# A nanobody against Peptidase M15A, side chain by side chain

Our target was Peptidase M15A from Eubacteriales.

Target sequence: MYMLEKDVKLSANFCVSEFACKGGGGRVLFDMELVRRLQGLRDYFKRPIVITSGYRTRSYNDMVGGAENSQHIYGRAADIKVVGIGSDKIAAAAIRLGFRGVGIYENFVHVDVRKSLVNRLGRAYDIWRA

Starting nanobody: QVQLQESGGGLVQPGGSLRLSCAASGDFFSIYDVGWYRQAPGHQRELVAVKVTEFIEVYTESVKGRFTISRDNARKMVYLQMNSLKPEDTAVYYCNAERPGSSGYGGGSKTYWGQGTQVTVSS

Co-folded model of the target and the binder:
Amino acid sequence: MYMLEKDVKLSANFCVSEFACKGGGGRVLFDMELVRRLQGLRDYFKRPIVITSGYRTRSYNDMVGGAENSQHIYGRAADIKVVGIGSDKIAAAAIRLGFRGVGIYENFVHVDVRKSLVNRLGRAYDIWRA
Amino acid sequence: QVQLQESGGGLVQPGGSLRLSCAASGDFFSIYDVGWYRQAPGHQRELVAVKVTEFIEVYTESVKGRFTISRDNARKMVYLQMNSLKPEDTAVYYCNAERPGSSGYGGGSKTYWGQGTQVTVSS
Repeated sequence: MYMLEKDVKLSANFCVSEFACKGGGGRVLFDMELVRRLQGLRDYFKRPIVITSGYRTRSYNDMVGGAENSQHIYGRAADIKVVGIGSDKIAAAAIRLGFRGVGIYENFVHVDVRKSLVNRLGRAYDIWRA
Repeated sequence: QVQLQESGGGLVQPGGSLRLSCAASGDFFSIYDVGWYRQAPGHQRELVAVKVTEFIEVYTESVKGRFTISRDNARKMVYLQMNSLKPEDTAVYYCNAERPGSSGYGGGSKTYWGQGTQVTVSS
């Protein structure tokens, strides 16, 4: 577990610490597909992406009211903001760029690379509005 | 449930400073992400600052180097220190608290707003 030294870059614009669990003592887990697709969004928008929640320990996920099988627990999800870009536009781009779970919230978007490749409606992604 | 109340707005000359405060009430304040947004007449509400971690804050480009967000979990307070104010900073400023979203279908997130405090930067 890397907790104290220089932050390690995972892509041109994302570092390990950005995915660390809040309140988890610096614990971090990330799927490289998530990182690659986030870099794709960064390149598409040409604006900073703020990760407000990445990996979650099971205890932290419970504390914040996350789903029992939350993709955040597996390091496959991020809650994001893109400065100056509204949630609907972020979500549309996330679907185009291959995210398989997309949740639209008032001030952020949940994106994930869940392992299920086709949802119950035959689509390659799940999308929901909170 | 969280309730938020901003204060500290007012009229100030260009180059001046203001410190906005946001008092929170309710349980579990420390688990909420906190931020400041602003809305000028005829514009959509825009992000000003968000507290990403205890050590990392993110700001919209136009306020970088001039504004500083902070929080005090013990006192349930969020602050925005605003220095070198410009006329384009004139807006209603809103304190925001939001609970991290669920990754699951049907999961919800809770987002709370204050009623806003007016900041006017004018000669």

Every structure and binding change described here was computed by a model, and none was measured.

## CDR2 and the far end of CDR3

The first variant combined V58A in CDR2 with S109G in CDR3, numbering sequentially along the chain. The starting nanobody could not be placed reliably on the target, so neither old residue had contacts to assign. Together, the mutations were predicted to strengthen binding. Binder A58 now grazed target V50, and G109 grazed target Y105 and F108. Smaller side chains may have eased the approach, though this pair alone could not tell us which mattered. The variant became the parent, the design on which further mutations were made.

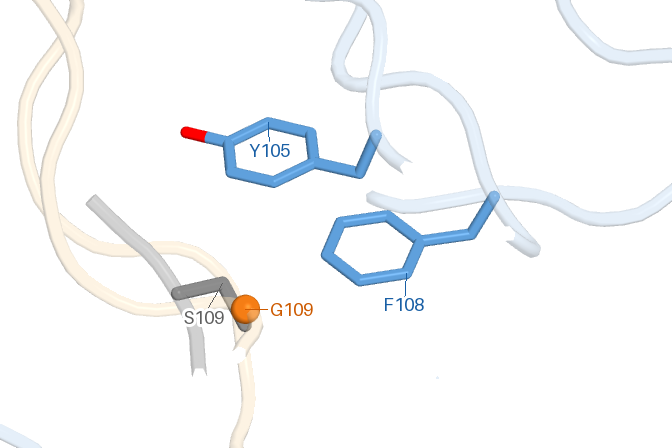
S109G beside target Y105 and F108, with the old side chain in gray, the new in orange and target residues in blue. The close-ups each come from a single predicted structure, whose polar contacts are dashed; a bond that most other predictions lack is treated as absent in the text.

Next, G109S put serine back where glycine had brushed target Y105 and F108. Predicted binding was essentially unchanged. The serine rested against target Y105, and the binder's own Y105 gained a contact with target W128. So the earlier gain probably came from V58A. The parent kept G109.

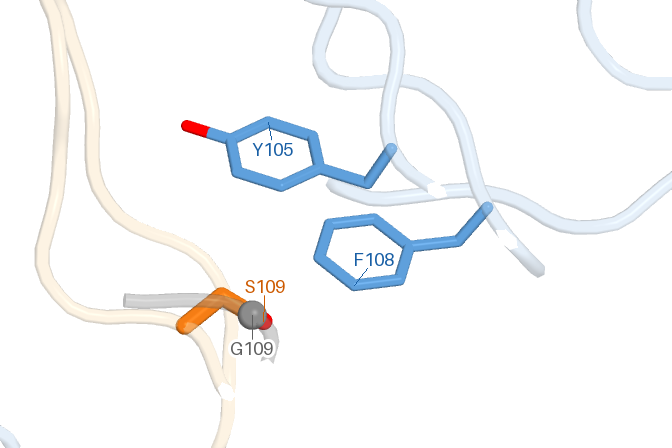
G109S with target Y105 and F108.

Now consider binder V50 in CDR2, which lay against target K81. V50D offered that lysine a negative charge, and it was predicted to destabilize the complex severely. No reliable binding arrangement emerged. Much of a lysine is hydrocarbon, and the aspartate may have lost its surrounding water without reaching the charged tip.

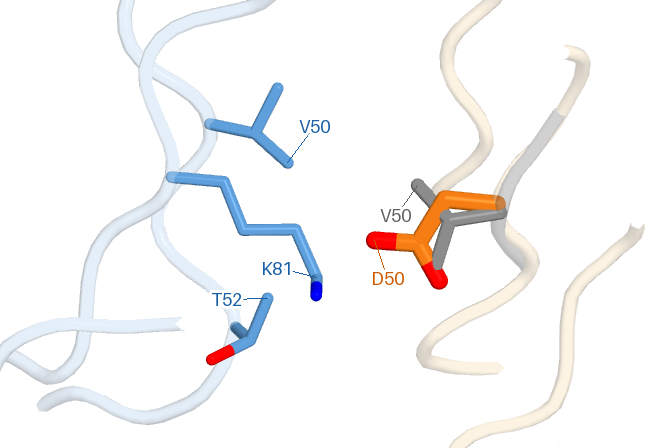
V50D laid onto the parent's pose, with target V50, T52 and K81.

Two residues along, V52E replaced the binder valine that sat against target T52. Predicted binding was far weaker, and the model could not settle on a placement. A short, nonpolar side chain suits a threonine's methyl group, whereas glutamate was probably too long or too polar for the spot.

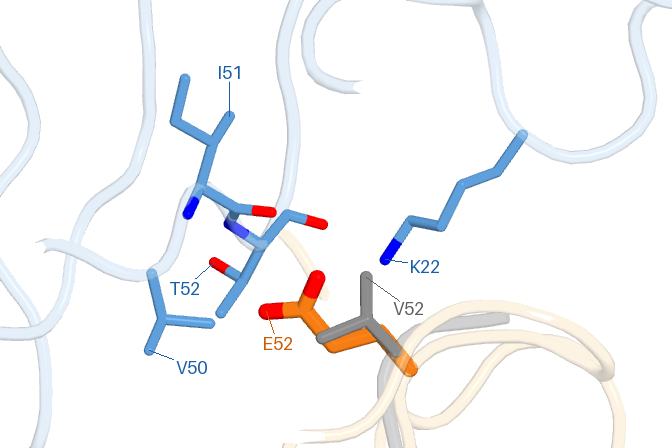
V52E superimposed on the parent's pose, near target K22, V50, I51 and T52.

## The flanks of CDR3

Binder E98 formed a salt bridge with target K81, hydrogen-bonded to target N107 and leaned on target F108. E98Y exchanged it for an aromatic residue. This was predicted to impair binding greatly, and it left the nanobody's position uncertain. Tyrosine can pack and hydrogen-bond, but it cannot supply that salt bridge, and its ring may not have fitted.

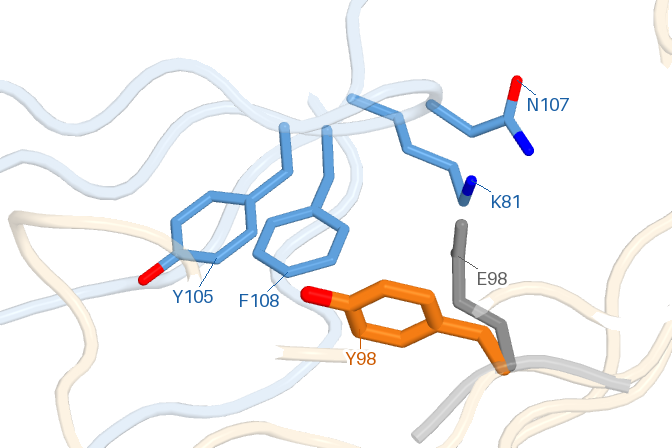
E98Y laid onto the parent's pose, among target K81, Y105, N107 and F108.

Across the loop, T111L changed a binder threonine that touched target E106. Predicted binding fell sharply, with no dependable complex to inspect. A plausible reading is that a larger, purely nonpolar side chain made a poor neighbor for the glutamate.

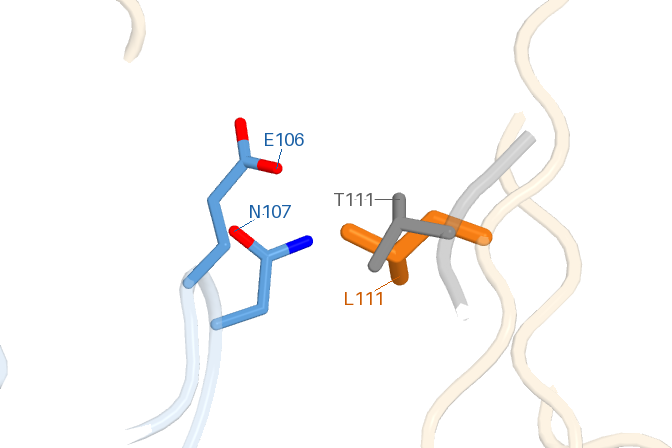
T111L beside target E106 and N107.

What about keeping a charge and changing its shape? Binder R99 hydrogen-bonded to the backbone of target V64, and R99K left predicted binding about where it was. The lysine lay against V64 without that bond, suggesting that the bond was dispensable or that packing made up for it. The parent retained arginine.

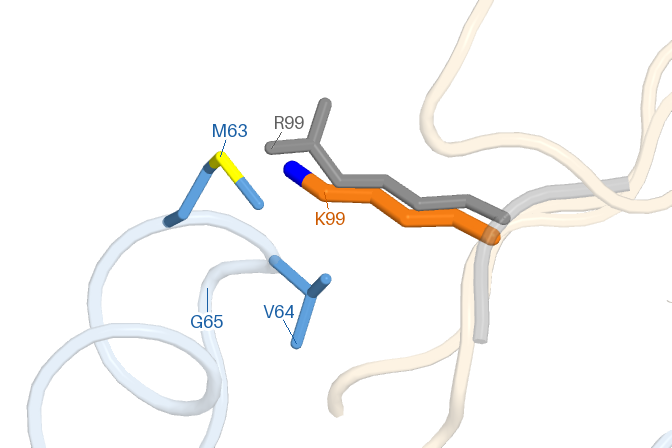
R99K with target M63, V64 and G65.

G108L added a side chain where the binder had only skimmed target Y105 and A130. It was predicted to stabilize the complex. The leucine settled against target G65. Glycine leaves its backbone exposed, and leucine probably helped by covering that surface. This variant became the parent.

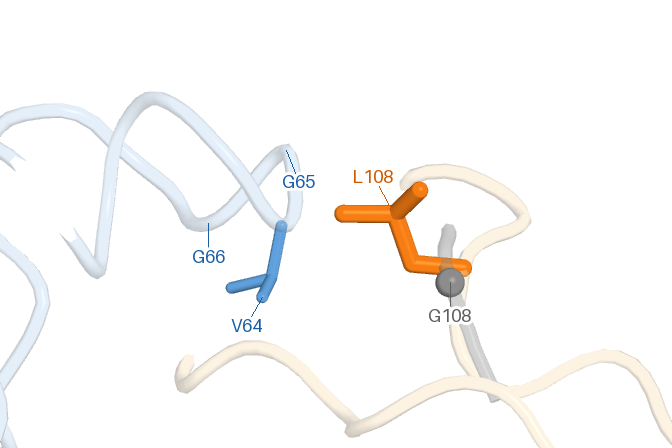
G108L alongside target V64, G65 and G66.

## CDR1 and the middle of CDR3

In CDR1, Y32N replaced a binder tyrosine that had no consistent partner on the target. It was predicted to weaken binding greatly. Yet the asparagine hydrogen-bonded to both the backbone and side chain of target T52, and it pressed against target T52 and S53.

Look at what happened around it. Binder D33 traded its salt bridge with target K22 for one with K81 and also met target T52. Binder V50 reached target V50, and binder R99 lost its bond to the backbone of target V64. The tyrosine may have supported the loops in a more favorable arrangement, and the new contacts apparently did not make up for the shift.

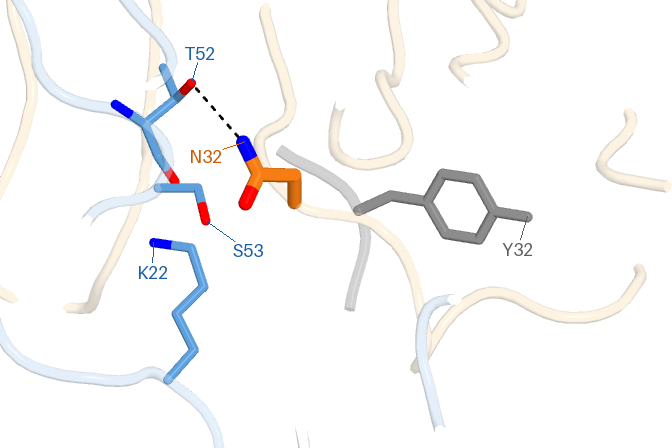
Y32N with target K22, T52 and S53, the parent laid onto the variant's pose.

Back in CDR3, binder S103 lay against target S70 and Q71, hydrogen-bonded to the backbone of Q71, and used its own backbone to bond to target R114. S103G removed its side chain. Predicted binding was much stronger.

The glycine made only glancing contacts with target R56, S70, Q71, H72, Y105, H110 and W128, but next door, binder S102 gained a backbone-to-backbone hydrogen bond with target A67. Glycine's small size and flexibility probably let the loop seat differently. S103G was carried into the parent.

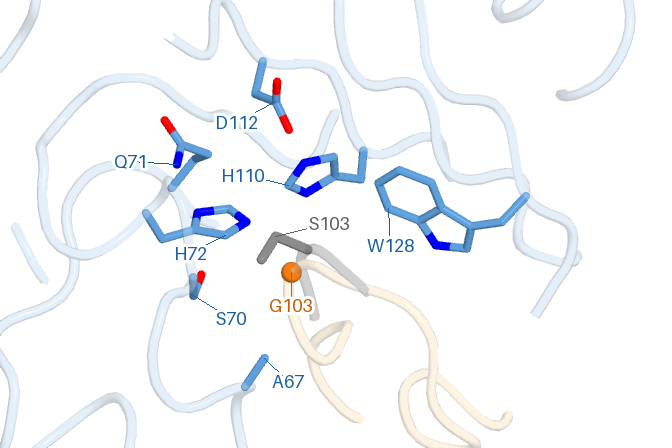
S103G among target A67, S70, Q71, H72, H110, D112 and W128.

Nearby, the backbone of binder G101 hydrogen-bonded to target R56 and D79. G101M gave it a long side chain and was predicted to destabilize the complex drastically. No trustworthy placement remained. Those bonds required the backbone to come close, likely leaving no room for methionine.

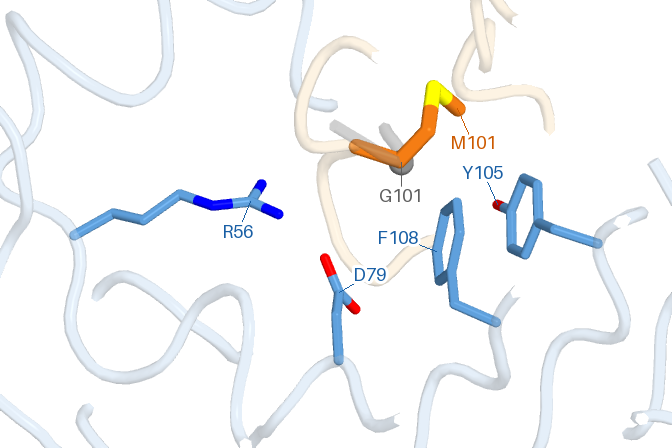
G101M with target R56, D79, Y105 and F108.

## Nonpolar contacts across the loops

The next variant paired I31Y in CDR1 with G109N in CDR3. Binder I31 had rested on target V64, while G109 had lightly met target Y105 and F108. The pair was predicted to impair binding severely, and the model found no convincing way to dock it. Added bulk at either position could have been responsible.

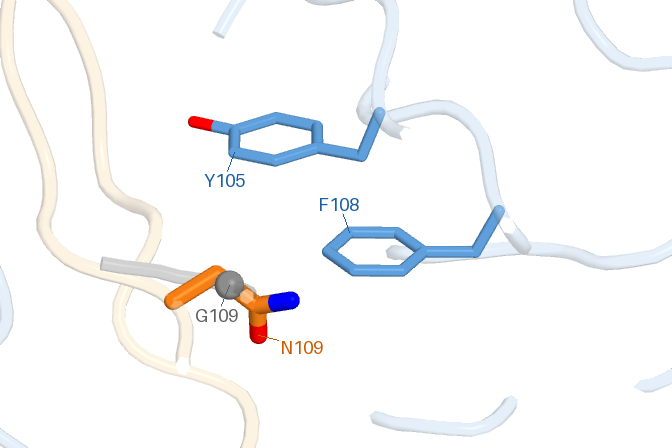
G109N near target Y105 and F108.

I31E then changed that same partner of target V64 on its own. Predicted binding was much weaker. The glutamate found no lasting contact, and the effect spread: binder Y37 parted from target N107, binder V50 from target K81, and binder T53 from target K22. The nonpolar pairing of isoleucine and valine seemed to help hold the wider interface in register.

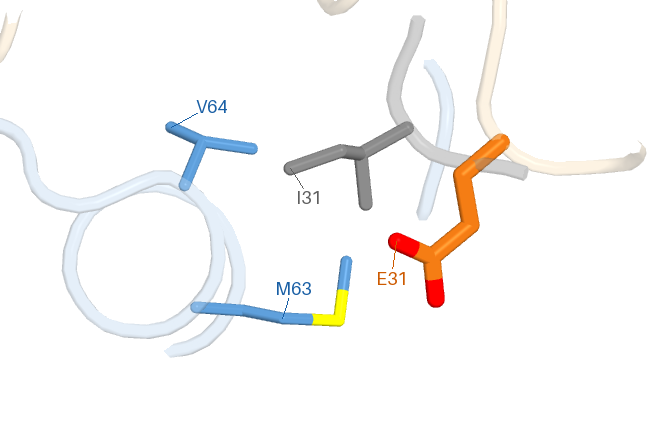
I31E beside target M63 and V64.

Returning to CDR2, V52W put a large aromatic residue in place of the valine touching target T52. The mutation was predicted to weaken binding sharply, and the binding geometry became uncertain. Recall that glutamate had fared similarly here. Chemically the two have little in common, but both are larger than valine, so limited space is the simplest shared explanation.

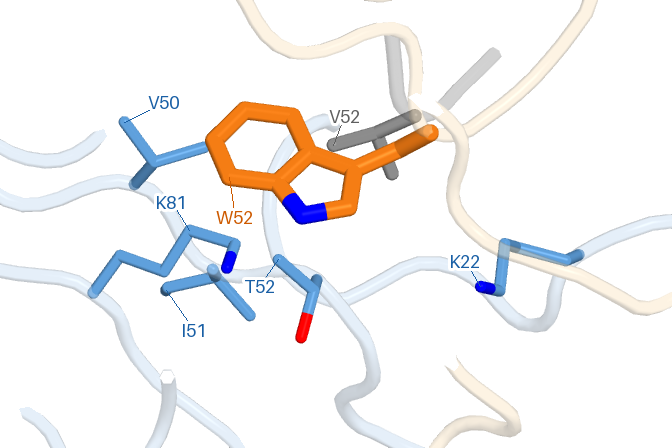
V52W laid onto the parent's pose, with target K22, V50, I51, T52 and K81.

Another variant combined I31D with G109Y, again altering the binder's contact with target V64 and its light touch on target Y105 and F108. Predicted binding was far weaker, and no contacts could be assigned with confidence. Given the glutamate result, a negative charge at position 31 was a reasonable suspect, but the tyrosine's share could not be separated out.

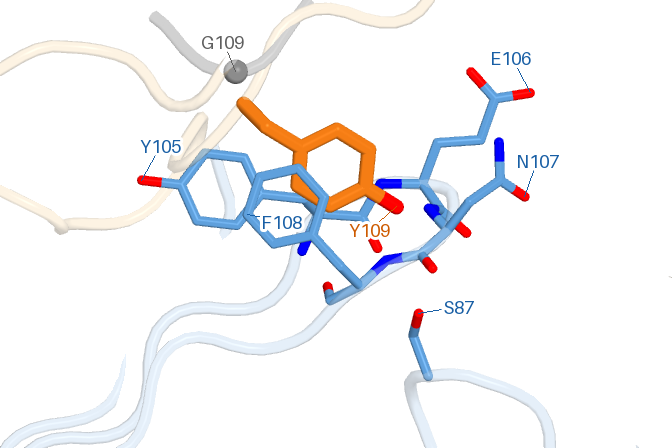
G109Y superimposed on the parent's pose, near target S87, Y105, E106, N107 and F108.

T53S and L108Y also came together. Binder T53 had lain against target K22, and binder L108 against target G65. This combination was predicted to impair binding. The serine kept no regular contact, and the tyrosine only brushed target Y105. Losing threonine's methyl group, losing leucine's fit against the backbone, or both could explain the decline. The parent stayed as it was.

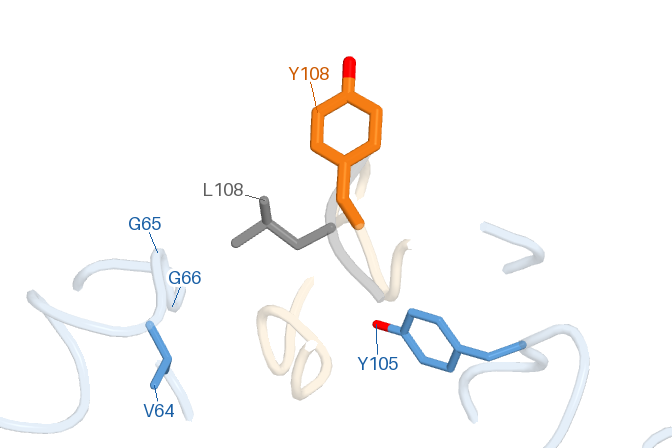
L108Y with target V64, G65, G66 and Y105.

## The whole interface

The best design carried V58A, S103G, G108L and S109G. Its predicted binding was much stronger than that of the starting nanobody, and its interface was modelled with confidence.

Final nanobody: QVQLQESGGGLVQPGGSLRLSCAASGDFFSIYDVGWYRQAPGHQRELVAVKVTEFIEAYTESVKGRFTISRDNARKMVYLQMNSLKPEDTAVYYCNAERPGSGGYGGLGKTYWGQGTQVTVSS

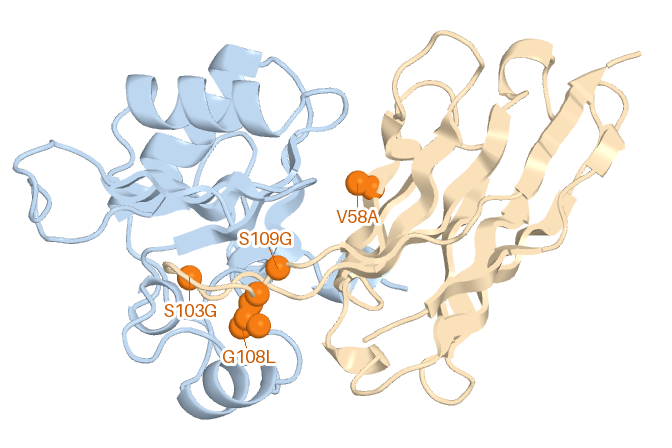
The final complex, with the target in pale blue, the binder in pale orange and side chains that differ from the start as orange spheres.

So what did this target want? The predictions favored modestly sized nonpolar side chains on the binder: I31 against target V64, V50 against target K81, V52 against target T52, A58 against target V50, and L108 over target G65. They also favored keeping the acidic E98 opposite target K81, threonine at 111, and tyrosine at 32 despite its lack of a direct partner. In the middle of CDR3, they favored glycine at 101 and 103, where the loop made its hydrogen bonds through backbone atoms.

Other modelled contacts were never tested by a mutation of their own, including binder D33 and T53 with target K22, binder Y37 with target K81 and N107, and binder W113 with target E106. There was some latitude too, since lysine at binder position 99 and serine at 109 made little predicted difference.

What the predictions disfavored on the binder was negative charge at 31, 50 or 52, bulk at 52 or 101, leucine at 111, asparagine at 32, and an aromatic ring in place of the glutamate at 98.